# Side-chain swaps in a nanobody against RelE

The target is the addiction module toxin RelE from Enterobacterales.

Target sequence: MGKSKRARLPFRSDYTKTFVKAWERYNKAGRRDMHETAAIMSMVLSGNPLPAHYNDHALTGNMQGFRELHIGGDYLLVYRLDDEKHLVVFTDLGTHAELFE

Starting nanobody, numbered sequentially along the chain: EVQLVESGGGVVQPGRSLRLSCAASGFSLSSYNMHWVRQAPGKGLEWIGNIFLGGVTQYNPSLKSLVTISRDDSTNTLYLQMNSLRAEDTAIYYCARQKLGGYDPSAEDYYFDSWGKGTLVTVSS

Predicted complex (target, then binder):
């Protein structure tokens, strides 16, 4: 009995309009390493542990349900992880001031 | 205006390989999650895989060893490499752009806001 799970699908990926606008802005500006940003996003999608220096952690308060990690300095990646749906939604990208202040 | 144009389809013998192209205009492929899907005669759409922002790929596990998705940002062209083709790979192949914020919880699938017209691949034994 019991369904043998067919090969498990990778985390589904989605993104918000806010994230895409931020991505395009940073990509055009050339001030950040967008290949490194993409590599970190790949790590999030794989479910593999992130290196500790990225300081990936859950947010609280009015950001309950979101996670953030530090790509470098004040440059942050904000996302949601829905384990039930195997879904990651990339929601924002930018400095702490741009995102929270 | 956003456009996607697939090409490279045709009749191919089983066991052979084929590379499909998708030329994009009106937007940059490097800024969107792009997908390949296919539809065999009389069947529903089957998701093949995607290439995400920054070049990250994911594939339908049943096809993972047979397909590769790549992108050339300088020509704004998306590719699907298919190997060891079989009769069941006969289908119309589409490239599709994922809608921003486009995961549909009710369908548990992606919204696509742009599609190509498709390119027919016939694997003839």
């Amino acid at each position: 009995m019991g369904k043998s799970k067919r090969a498990r699908l990778p985390f589904r990926s989605d993104y918000t309009k806010t994230f895409v606008k931020a991505w395009e802005r940073y990509n055009k500006a050339g001030r950040r390493d967008m290949h490194e940003t993409a590599a970190i996003m790949s790590m999030v999608l794989s479910g593999n542990p992130l290196p500790a220096h990225y300081n990936d952690h859950a947010l609280t308060g009015n950001m309950q349900g979101f996670r953030e990690l530090h790509i470098g300095g004040d440059y942050l990646l904000v996302y949601r992880l829905d384990d039930e749906k195997h879904l990651v939604v990339f929601t924002d990208l930018g400095t702490h001031a741009e995102l929270f202040e | 205006e956003v456009q996607l144009v697939e090409s490279g389809g045709g009749v191919v013998q089983p066991g052979r390989s084929l590379r499909l192209s998708c030329a994009a205009s009106g937007f940059s492929l490097s800024s969107y999650n792009m997908h390949w899907v296919r539809q065999a005669p009389g069947k529903g759409l089957e998701w093949i895989g995607n290439i995400f922002l920054g070049g990250v790929t994911q594939y339908n596990p049943s096809l993972k060893s047979l397909v590769t998705i790549s992108r050339d940002d300088s020509t704004n062209t998306l590719y699907l490499q298919m190997n060891s083709l079989r009769a069941e790979d006969t289908a119309i192949y589409y490239c599709a752009r994922q809608k921003l914020g486009g995961y549909d919880p009710s369908a548990e699938d992606y919204y696509f806001d742009s599609w190509g017209k498709g390119t027919l691949v016939t694997v003839s034994s």

Every structure and binding outcome here is a computed prediction, untested by experiment.

## Serine 31 to isoleucine, glutamine 98 to serine

In the binder's CDR1 loop, Ser31 grazes RelE's Val20 and Glu24. In CDR3, Gln98 hydrogen-bonds to RelE's Asp14 and the backbone of its Ser13. Engineered into the starting design, these swaps loosen predicted binding.

The mutant has no reliable placement on the target. Serine may be too short to reach glutamine's partners, though either swap could be responsible. The starting sequence remains the working design.

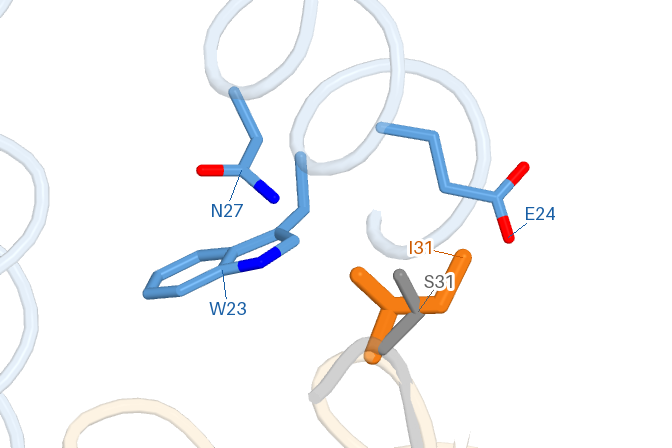
Serine 31 to isoleucine, overlaid on the earlier pose near RelE's Trp23, Glu24 and Asn27, with the old side chain gray, the new one orange and the target blue. In every panel, a dashed line is a polar contact in that particular model; some don't hold up in repeat predictions, and the text doesn't count them.

## Phenylalanine 52 to isoleucine, glycine 54 to lysine, glutamine 58 to valine

All three sit in CDR2. Phe52 rests against RelE's Ser13, Tyr15, Met41 and Leu45, and Gly54 brushes its Trp23 and Ala38. Gln58 meets the target's Pro10 and hydrogen-bonds to its Ser13 and Phe11 backbone. This mutant is predicted to bind more weakly than the working design.

Its contacts are uncertain, but valine cannot supply glutamine's side-chain hydrogen bonds, and lysine probably suits the nonpolar patch poorly.

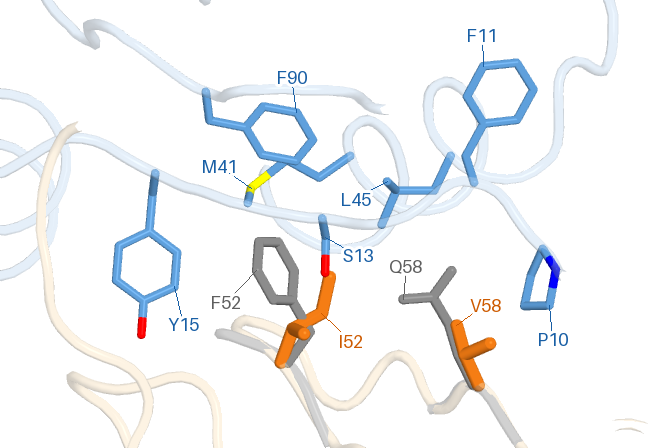
Glutamine 58 to valine and phenylalanine 52 to isoleucine, overlaid near RelE's Pro10, Phe11, Ser13 and Tyr15.

## Leucine 53 to methionine, glutamine 58 to tryptophan

CDR2's Leu53 lies against RelE's Phe19 and Trp23, while Gln58 holds its Pro10, Phe11 and Ser13. Carrying both swaps, the nanobody is expected to be a weaker binder than the working design.

No dependable complex emerges. Tryptophan may be too bulky for glutamine's site, and flexible methionine may cost more to hold still than leucine.

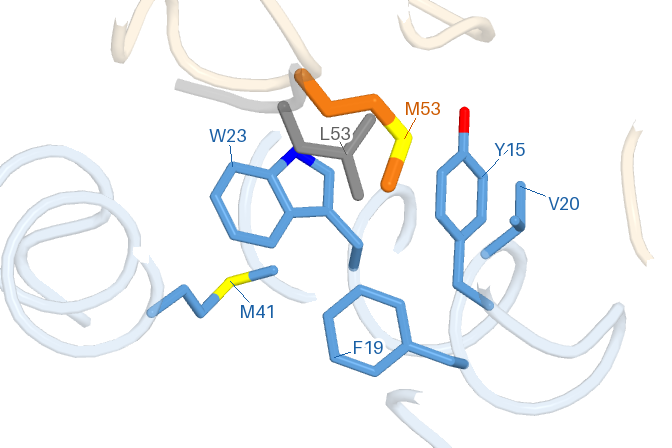
Leucine 53 to methionine beside RelE's Phe19, Val20 and Trp23.

## Tyrosine 32 to asparagine, valine 56 to threonine, tyrosine 110 to threonine

CDR1's Tyr32 skims RelE's Tyr15, and CDR2's Val56 sits on its Ala38 and Ser42. CDR3's Tyr110 leans on the target's Arg12 and hydrogen-bonds to its Ser13 backbone. Compared with the working design, the mutant shows a loss of predicted affinity.

The pose is unresolved. Threonine puts a hydroxyl where valine had a methyl and offers Arg12 no ring, either of which could weaken packing.

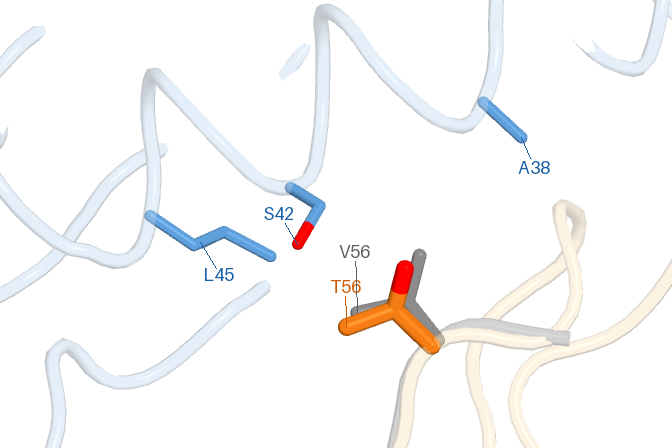
Valine 56 to threonine, overlaid near RelE's Ala38, Ser42 and Leu45.

## Phenylalanine 52 to tyrosine, glycine 101 to leucine

The binder's Phe52 occupies the largely nonpolar patch around RelE's Tyr15, and Gly101 in CDR3 bonds to that tyrosine, backbone to backbone. In the prediction, this pair seems to hurt binding.

Without a trustworthy pose, the cause is open. The added hydroxyl may crowd the patch, or leucine may prevent a backbone shape that glycine allows.

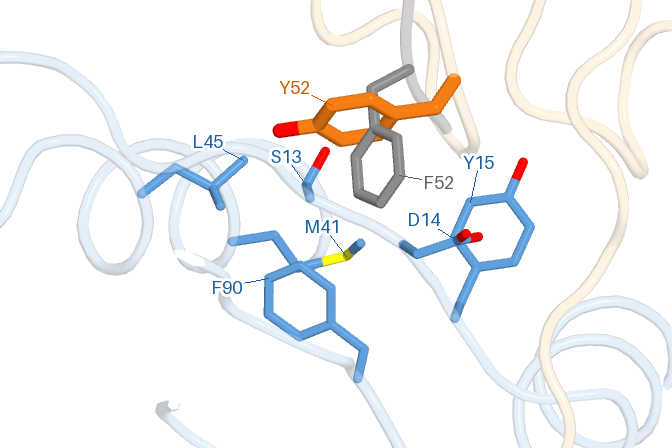
Phenylalanine 52 to tyrosine among RelE's Ser13, Tyr15, Met41 and Leu45.

## Glutamine 58 to glutamate, glutamine 98 to serine, glycine 101 to proline

All three binder residues hydrogen-bond along RelE's stretch from Phe11 to Tyr15. With these swaps, computed binding deteriorates versus the working design.

The mutant cannot be placed with confidence. Lost hydrogen bonds are a plausible cause: glutamate lacks glutamine's donor group, serine is shorter, and proline has no backbone NH.

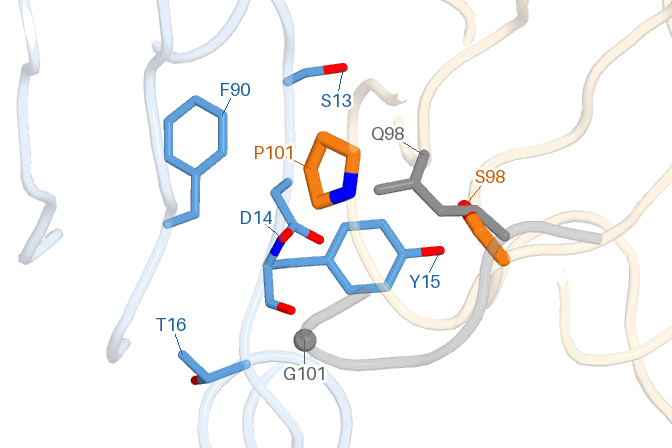
Glycine 101 to proline and glutamine 98 to serine, overlaid near RelE's Ser13, Asp14 and Tyr15.

## Asparagine 33 to tryptophan, glutamine 98 to serine, tyrosine 103 to valine

CDR1's Asn33 hydrogen-bonds to RelE's Ser13 and Tyr15, and Gln98 engages the same strand. CDR3's Tyr103 covers the target's Arg12, Asp14 and Leu87. Built into the working design, the swaps loosen modelled binding.

No clear binding mode results. Tryptophan may overfill a small polar site, while the two shorter side chains may leave gaps.

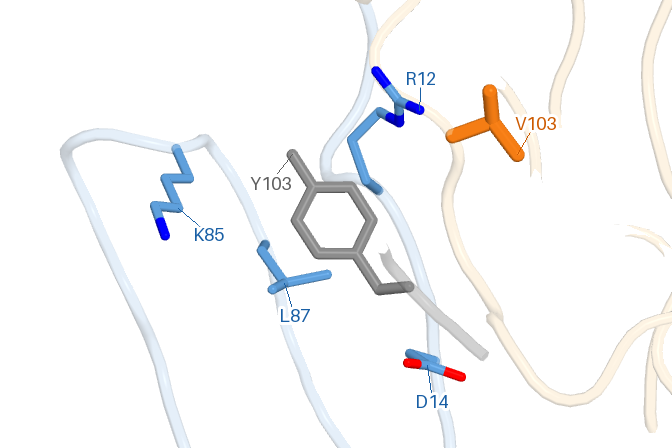
Tyrosine 103 to valine, overlaid near RelE's Arg12, Asp14 and Leu87.

## Tyrosine 32 to arginine, phenylalanine 52 to tyrosine, aspartate 109 to phenylalanine

The binder's Tyr32 and Phe52 both meet RelE's Tyr15, the former only lightly. CDR3's Asp109 forms a salt bridge with the target's Arg12. This mutant is computed to bind more weakly than the working design.

Its placement is uncertain. Removing an acid and adding an arginine makes the binder more positive, which may be unwelcome near Arg12.

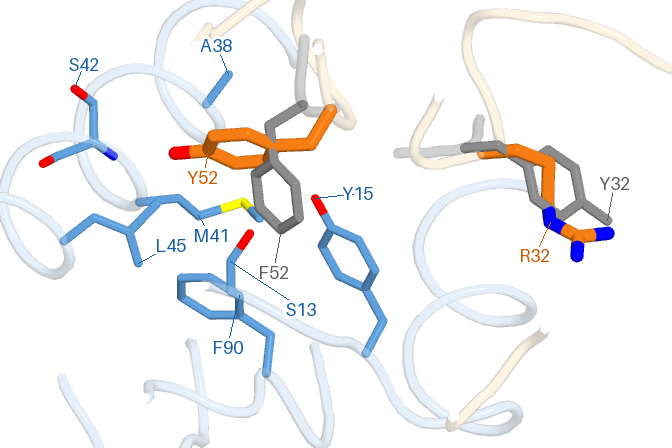
Phenylalanine 52 to tyrosine and tyrosine 32 to arginine, with RelE's Tyr15, Met41 and Leu45.

## Serine 31 to isoleucine, glycine 54 to proline, valine 56 to isoleucine

The binder's Ser31 and Gly54 only graze RelE's helices, while Val56 rests on its Ala38 and Ser42. Carrying these swaps, the nanobody is expected to be a stronger binder than the working design.

Pro54 now presses against the target's Trp23, Ile56 contacts its Ala38 and Met41, and the backbone of Ile31 hydrogen-bonds to its Tyr15. Modest nonpolar additions probably fill space against the helices, and proline may steady CDR2, though no swap is isolated. All three enter the working design.

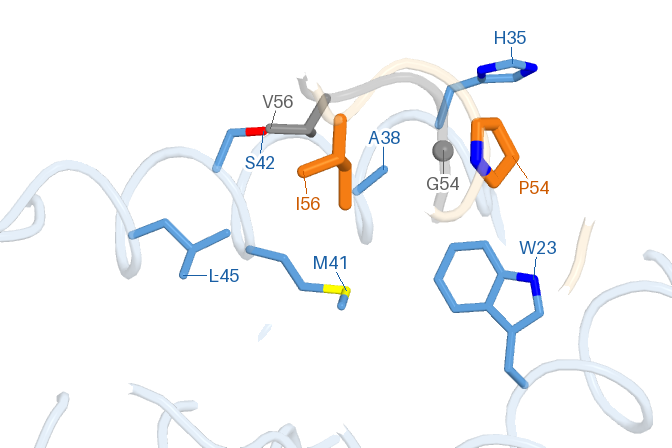
Valine 56 to isoleucine and glycine 54 to proline, facing RelE's Trp23, Ala38 and Met41.

## Isoleucine 56 to arginine, glycine 102 to phenylalanine

The binder's Ile56 lies on RelE's Ala38 and Met41, and CDR3's Gly102 bonds through its backbone to RelE's Asp14. Compared with the working design, the mutant shows a large loss of predicted affinity.

There is no reliable pose to inspect. Arginine would bring charge to a greasy surface, and phenylalanine could crowd the loop's approach to the strand.

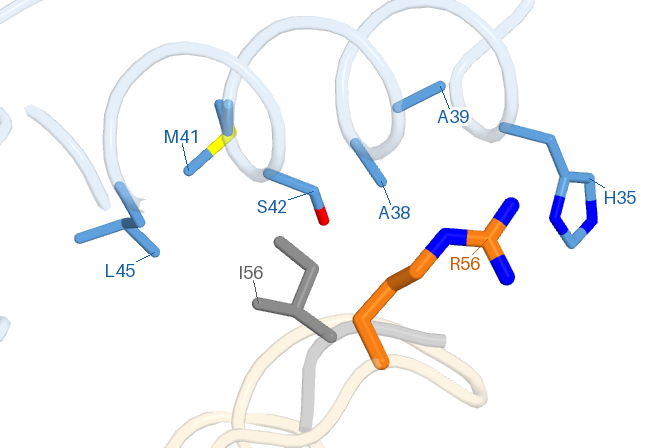
Isoleucine 56 to arginine, overlaid near RelE's Ala38, Met41 and Ser42.

## Isoleucine 56 to tyrosine, tyrosine 110 to lysine

The binder's Ile56 fits against the helix bearing RelE's Met41, and Tyr110 lies along RelE's Arg12. In the model, these swaps seem to hurt binding badly.

The new contacts cannot be assigned. Tyrosine may be too large at 56, and lysine at 110 could repel the target's arginine.

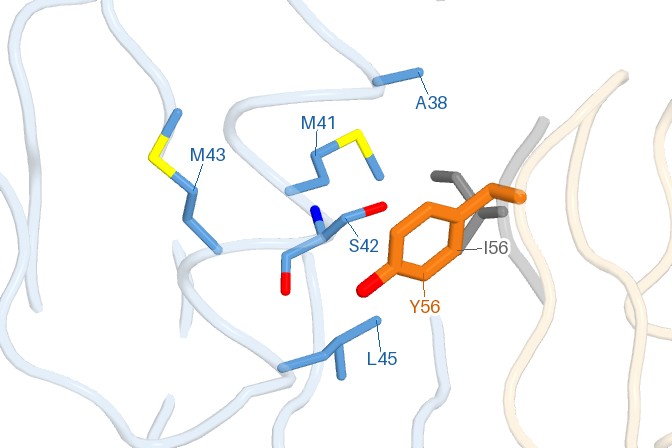
Isoleucine 56 to tyrosine, overlaid near RelE's Ala38, Met41 and Leu45.

## Tyrosine 32 to tryptophan, glycine 55 to histidine

The binder's Tyr32 makes glancing contact with RelE's Tyr15, as CDR2's Gly55 does with RelE's Ser42. Predicted binding deteriorates sharply versus the working design.

No convincing complex forms, and such light contacts do not explain the drop. The larger side chains may disturb the loops themselves.

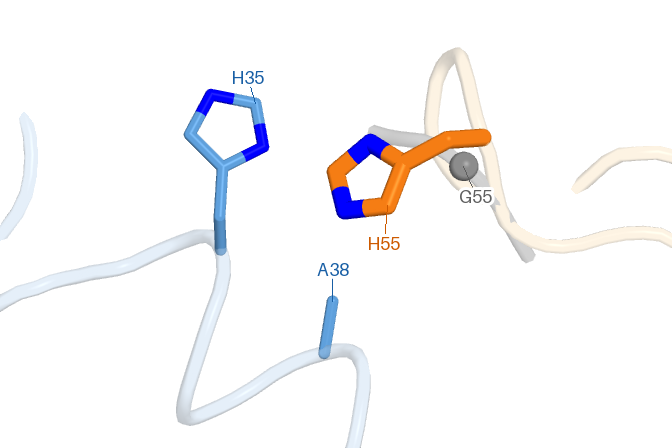
Glycine 55 to histidine, overlaid near RelE's His35 and Ala38.

## Isoleucine 31 to serine, phenylalanine 52 to leucine

The binder's Ile31 bonds through its backbone to RelE's Tyr15, while Phe52 sits against RelE's Ser13, Tyr15, Leu45 and Phe90. Engineered into the working design, the pair greatly tightens predicted binding.

The restored Ser31 hydrogen-bonds to the target's Glu24, and Leu52 only brushes its Ser13, Tyr15 and Leu45. Nearby, the binder's Asn33 gains a hydrogen bond to Tyr15, and Leu53 trades RelE's Met41 for its Tyr15 and Val20. The binder's Ile56 loses the target's Ala38, and Gln58 loses its bond to Ser13.

Serine probably suits the acidic neighbor, and the smaller leucine may let adjacent residues settle, but their shares cannot be separated. Both swaps are kept.

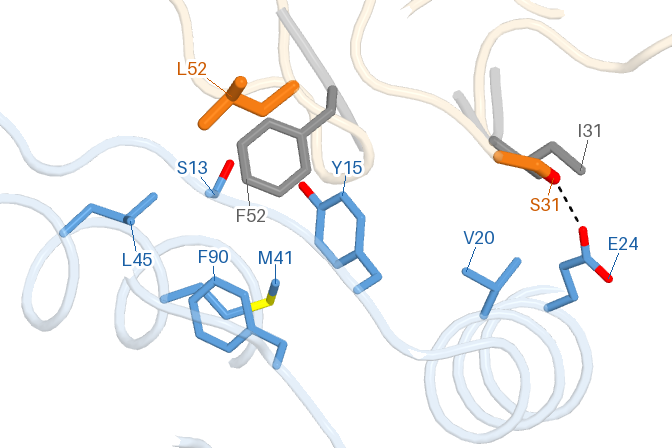
Phenylalanine 52 to leucine and isoleucine 31 to serine, with RelE's Tyr15, Glu24 and Leu45.

## Serine 30 to valine, asparagine 33 to valine, proline 105 to serine

In CDR1, Ser30 skims RelE's Trp23, and Asn33 hydrogen-bonds to its Ser13 and Tyr15. The backbone of CDR3's Pro105 bonds to the target's Lys85. This mutant is predicted to bind far more weakly than the working design.

The binder shifts, leaving Val30 and Ser105 without lasting contacts. Val33 still touches Tyr15 but loses asparagine's hydrogen bonds, a likely contributor.

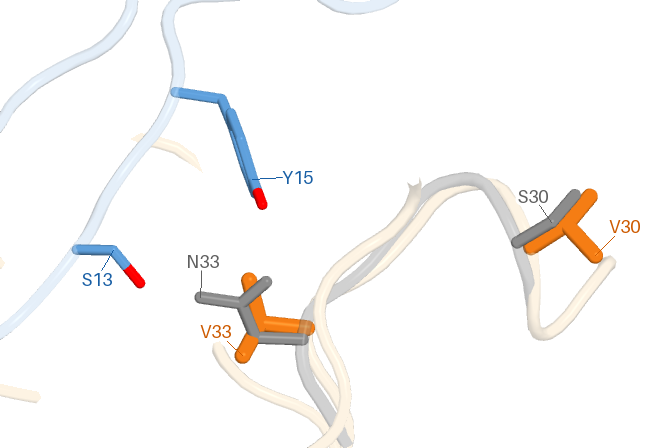
Asparagine 33 to valine and serine 30 to valine, with RelE's Ser13 and Tyr15.

## Leucine 52 to arginine, proline 54 to aspartate, tyrosine 103 to glutamine

The binder's Leu52 sits lightly by RelE's Tyr15 and Leu45, and Pro54 nestles against its Trp23, Ala38 and Met41. Tyr103 engages the target's Arg12, Asp14 and Leu87. Carrying these swaps, the nanobody is expected to be a much weaker binder than the working design.

The pose is undetermined. Burying charges against nonpolar helix faces is probably costly, and glutamine lacks tyrosine's broad ring.

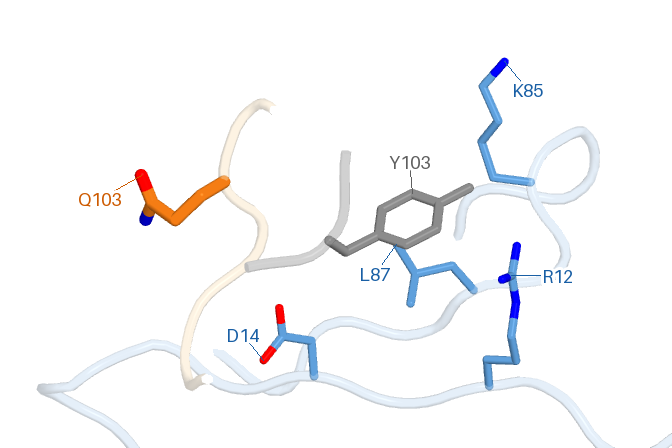
Tyrosine 103 to glutamine, overlaid near RelE's Arg12, Asp14 and Leu87.

## Glutamine 98 to serine, tyrosine 103 to phenylalanine

The binder's Gln98 hydrogen-bonds to RelE's Ser13 backbone. Tyr103 bonds to the target's Arg12 and Asp14, the latter through its own backbone, and covers Leu87. Compared with the working design, the mutant shows a steep loss of computed affinity.

Neither new residue holds on to RelE. The binder's Ser31 and Leu100 also let go of the target's Glu24 and Val20, respectively. Glutamine's reach, tyrosine's hydroxyl or both appear to help seat CDR3.

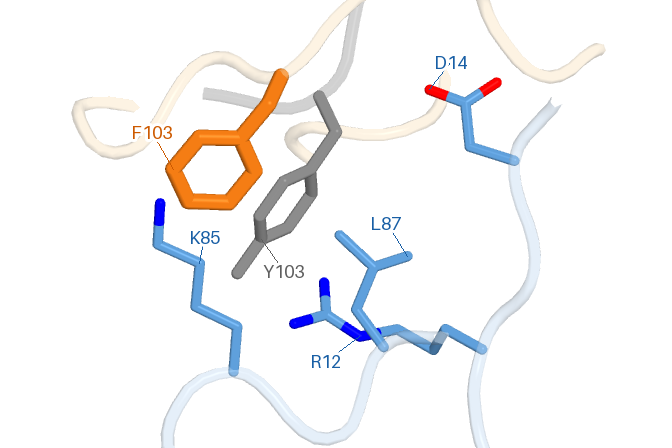
Tyrosine 103 to phenylalanine near RelE's Arg12, Asp14, Lys85 and Leu87.

## Asparagine 33 to alanine, glutamine 58 to glutamate, serine 106 to glycine

The binder's Asn33 bonds to RelE's Ser13 and Tyr15, and Gln58 to its Phe11 backbone. CDR3's Ser106 has no regular partner. In the prediction, the combination seems to hurt binding severely.

Ala33 merely grazes the target's Tyr15, Glu58 skims its Pro10 and Arg12, and Gly106 stays free. Elsewhere, the binder gains contacts with RelE's Glu24, Asp14 and Lys85 but sheds packing against its Tyr15, Val20 and Met41. The two amides probably help align the surrounding loops.

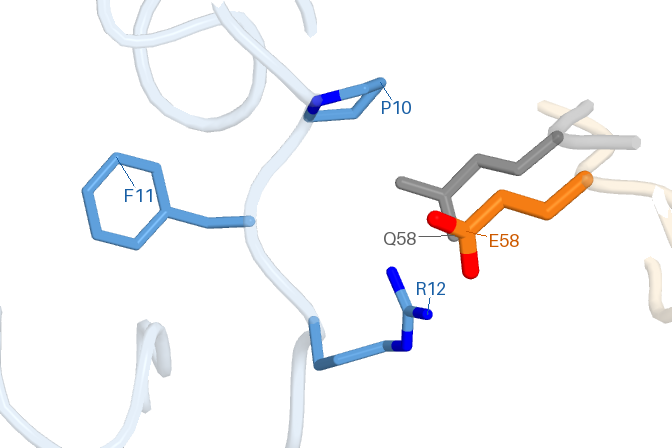
Glutamine 58 to glutamate beside RelE's Pro10, Phe11 and Arg12.

## Proline 105 to leucine, tyrosine 110 to tryptophan

In CDR3, the Pro105 backbone bonds to RelE's Lys85, and Tyr110 rests on its Arg12. Predicted binding improves over the working design.

Leu105 makes no consistent contact, while Trp110 stays against Arg12. The binder's Ala107 gains a backbone hydrogen bond to that arginine, and framework Trp47 now meets RelE's Leu9 and Pro10. The broader ring may suit arginine's flat, charged end, or removing proline may let the loop relax. Both swaps are kept.

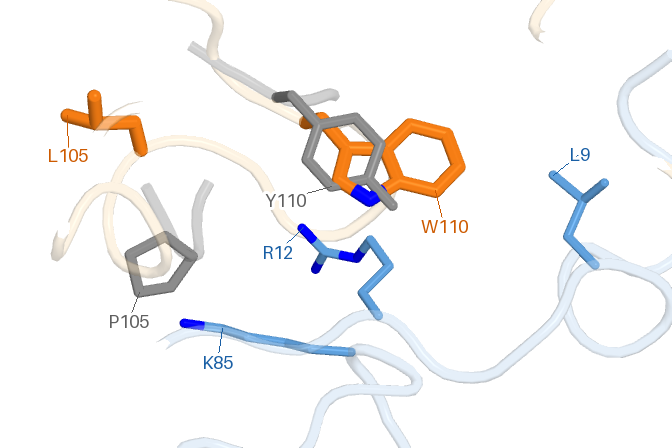
Tyrosine 110 to tryptophan and proline 105 to leucine, with RelE's Leu9, Arg12 and Lys85.

## What RelE wants from a binder

The best design overall carries Leu52, Pro54, Ile56, Leu105 and Trp110. It has a confidently modelled interface and is predicted to bind far better than the start.

Its sequence: EVQLVESGGGVVQPGRSLRLSCAASGFSLSSYNMHWVRQAPGKGLEWIGNILLPGITQYNPSLKSLVTISRDDSTNTLYLQMNSLRAEDTAIYYCARQKLGGYDLSAEDWYFDSWGKGTLVTVSS

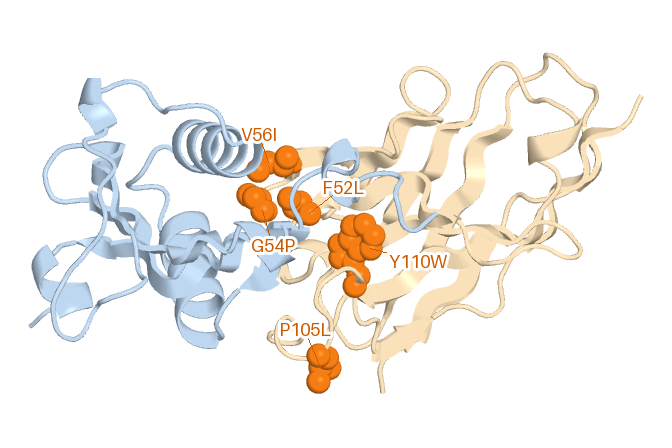
The whole complex, with RelE pale blue, the binder pale orange and side chains that differ from the start as orange spheres.

Along RelE's stretch from Phe11 to Tyr15, the predictions favor hydrogen bonding, supplied by the binder's amide side chains at 33, 58 and 98 and its glycine backbones at 101 and 102. They also favor aromatics in CDR3, with Tyr103 over the target's Asp14, Leu87 and Val89, and Trp110 against its Arg12.

Against RelE's helices, they favor moderately sized nonpolar residues in CDR2. Leu53, Pro54 and Ile56 cover the surface around the target's Trp23 and Met41, with leucine beside them at 52. At the edge, the binder's small, polar Ser31 partners RelE's Glu24.

Because the swaps came in groups, these preferences remain inferences. The predictions argue against charges at binder positions 52, 54 and 56, bulky replacements for the glycines at 55, 101 and 102, and giving up the amides or rings that line RelE's strand.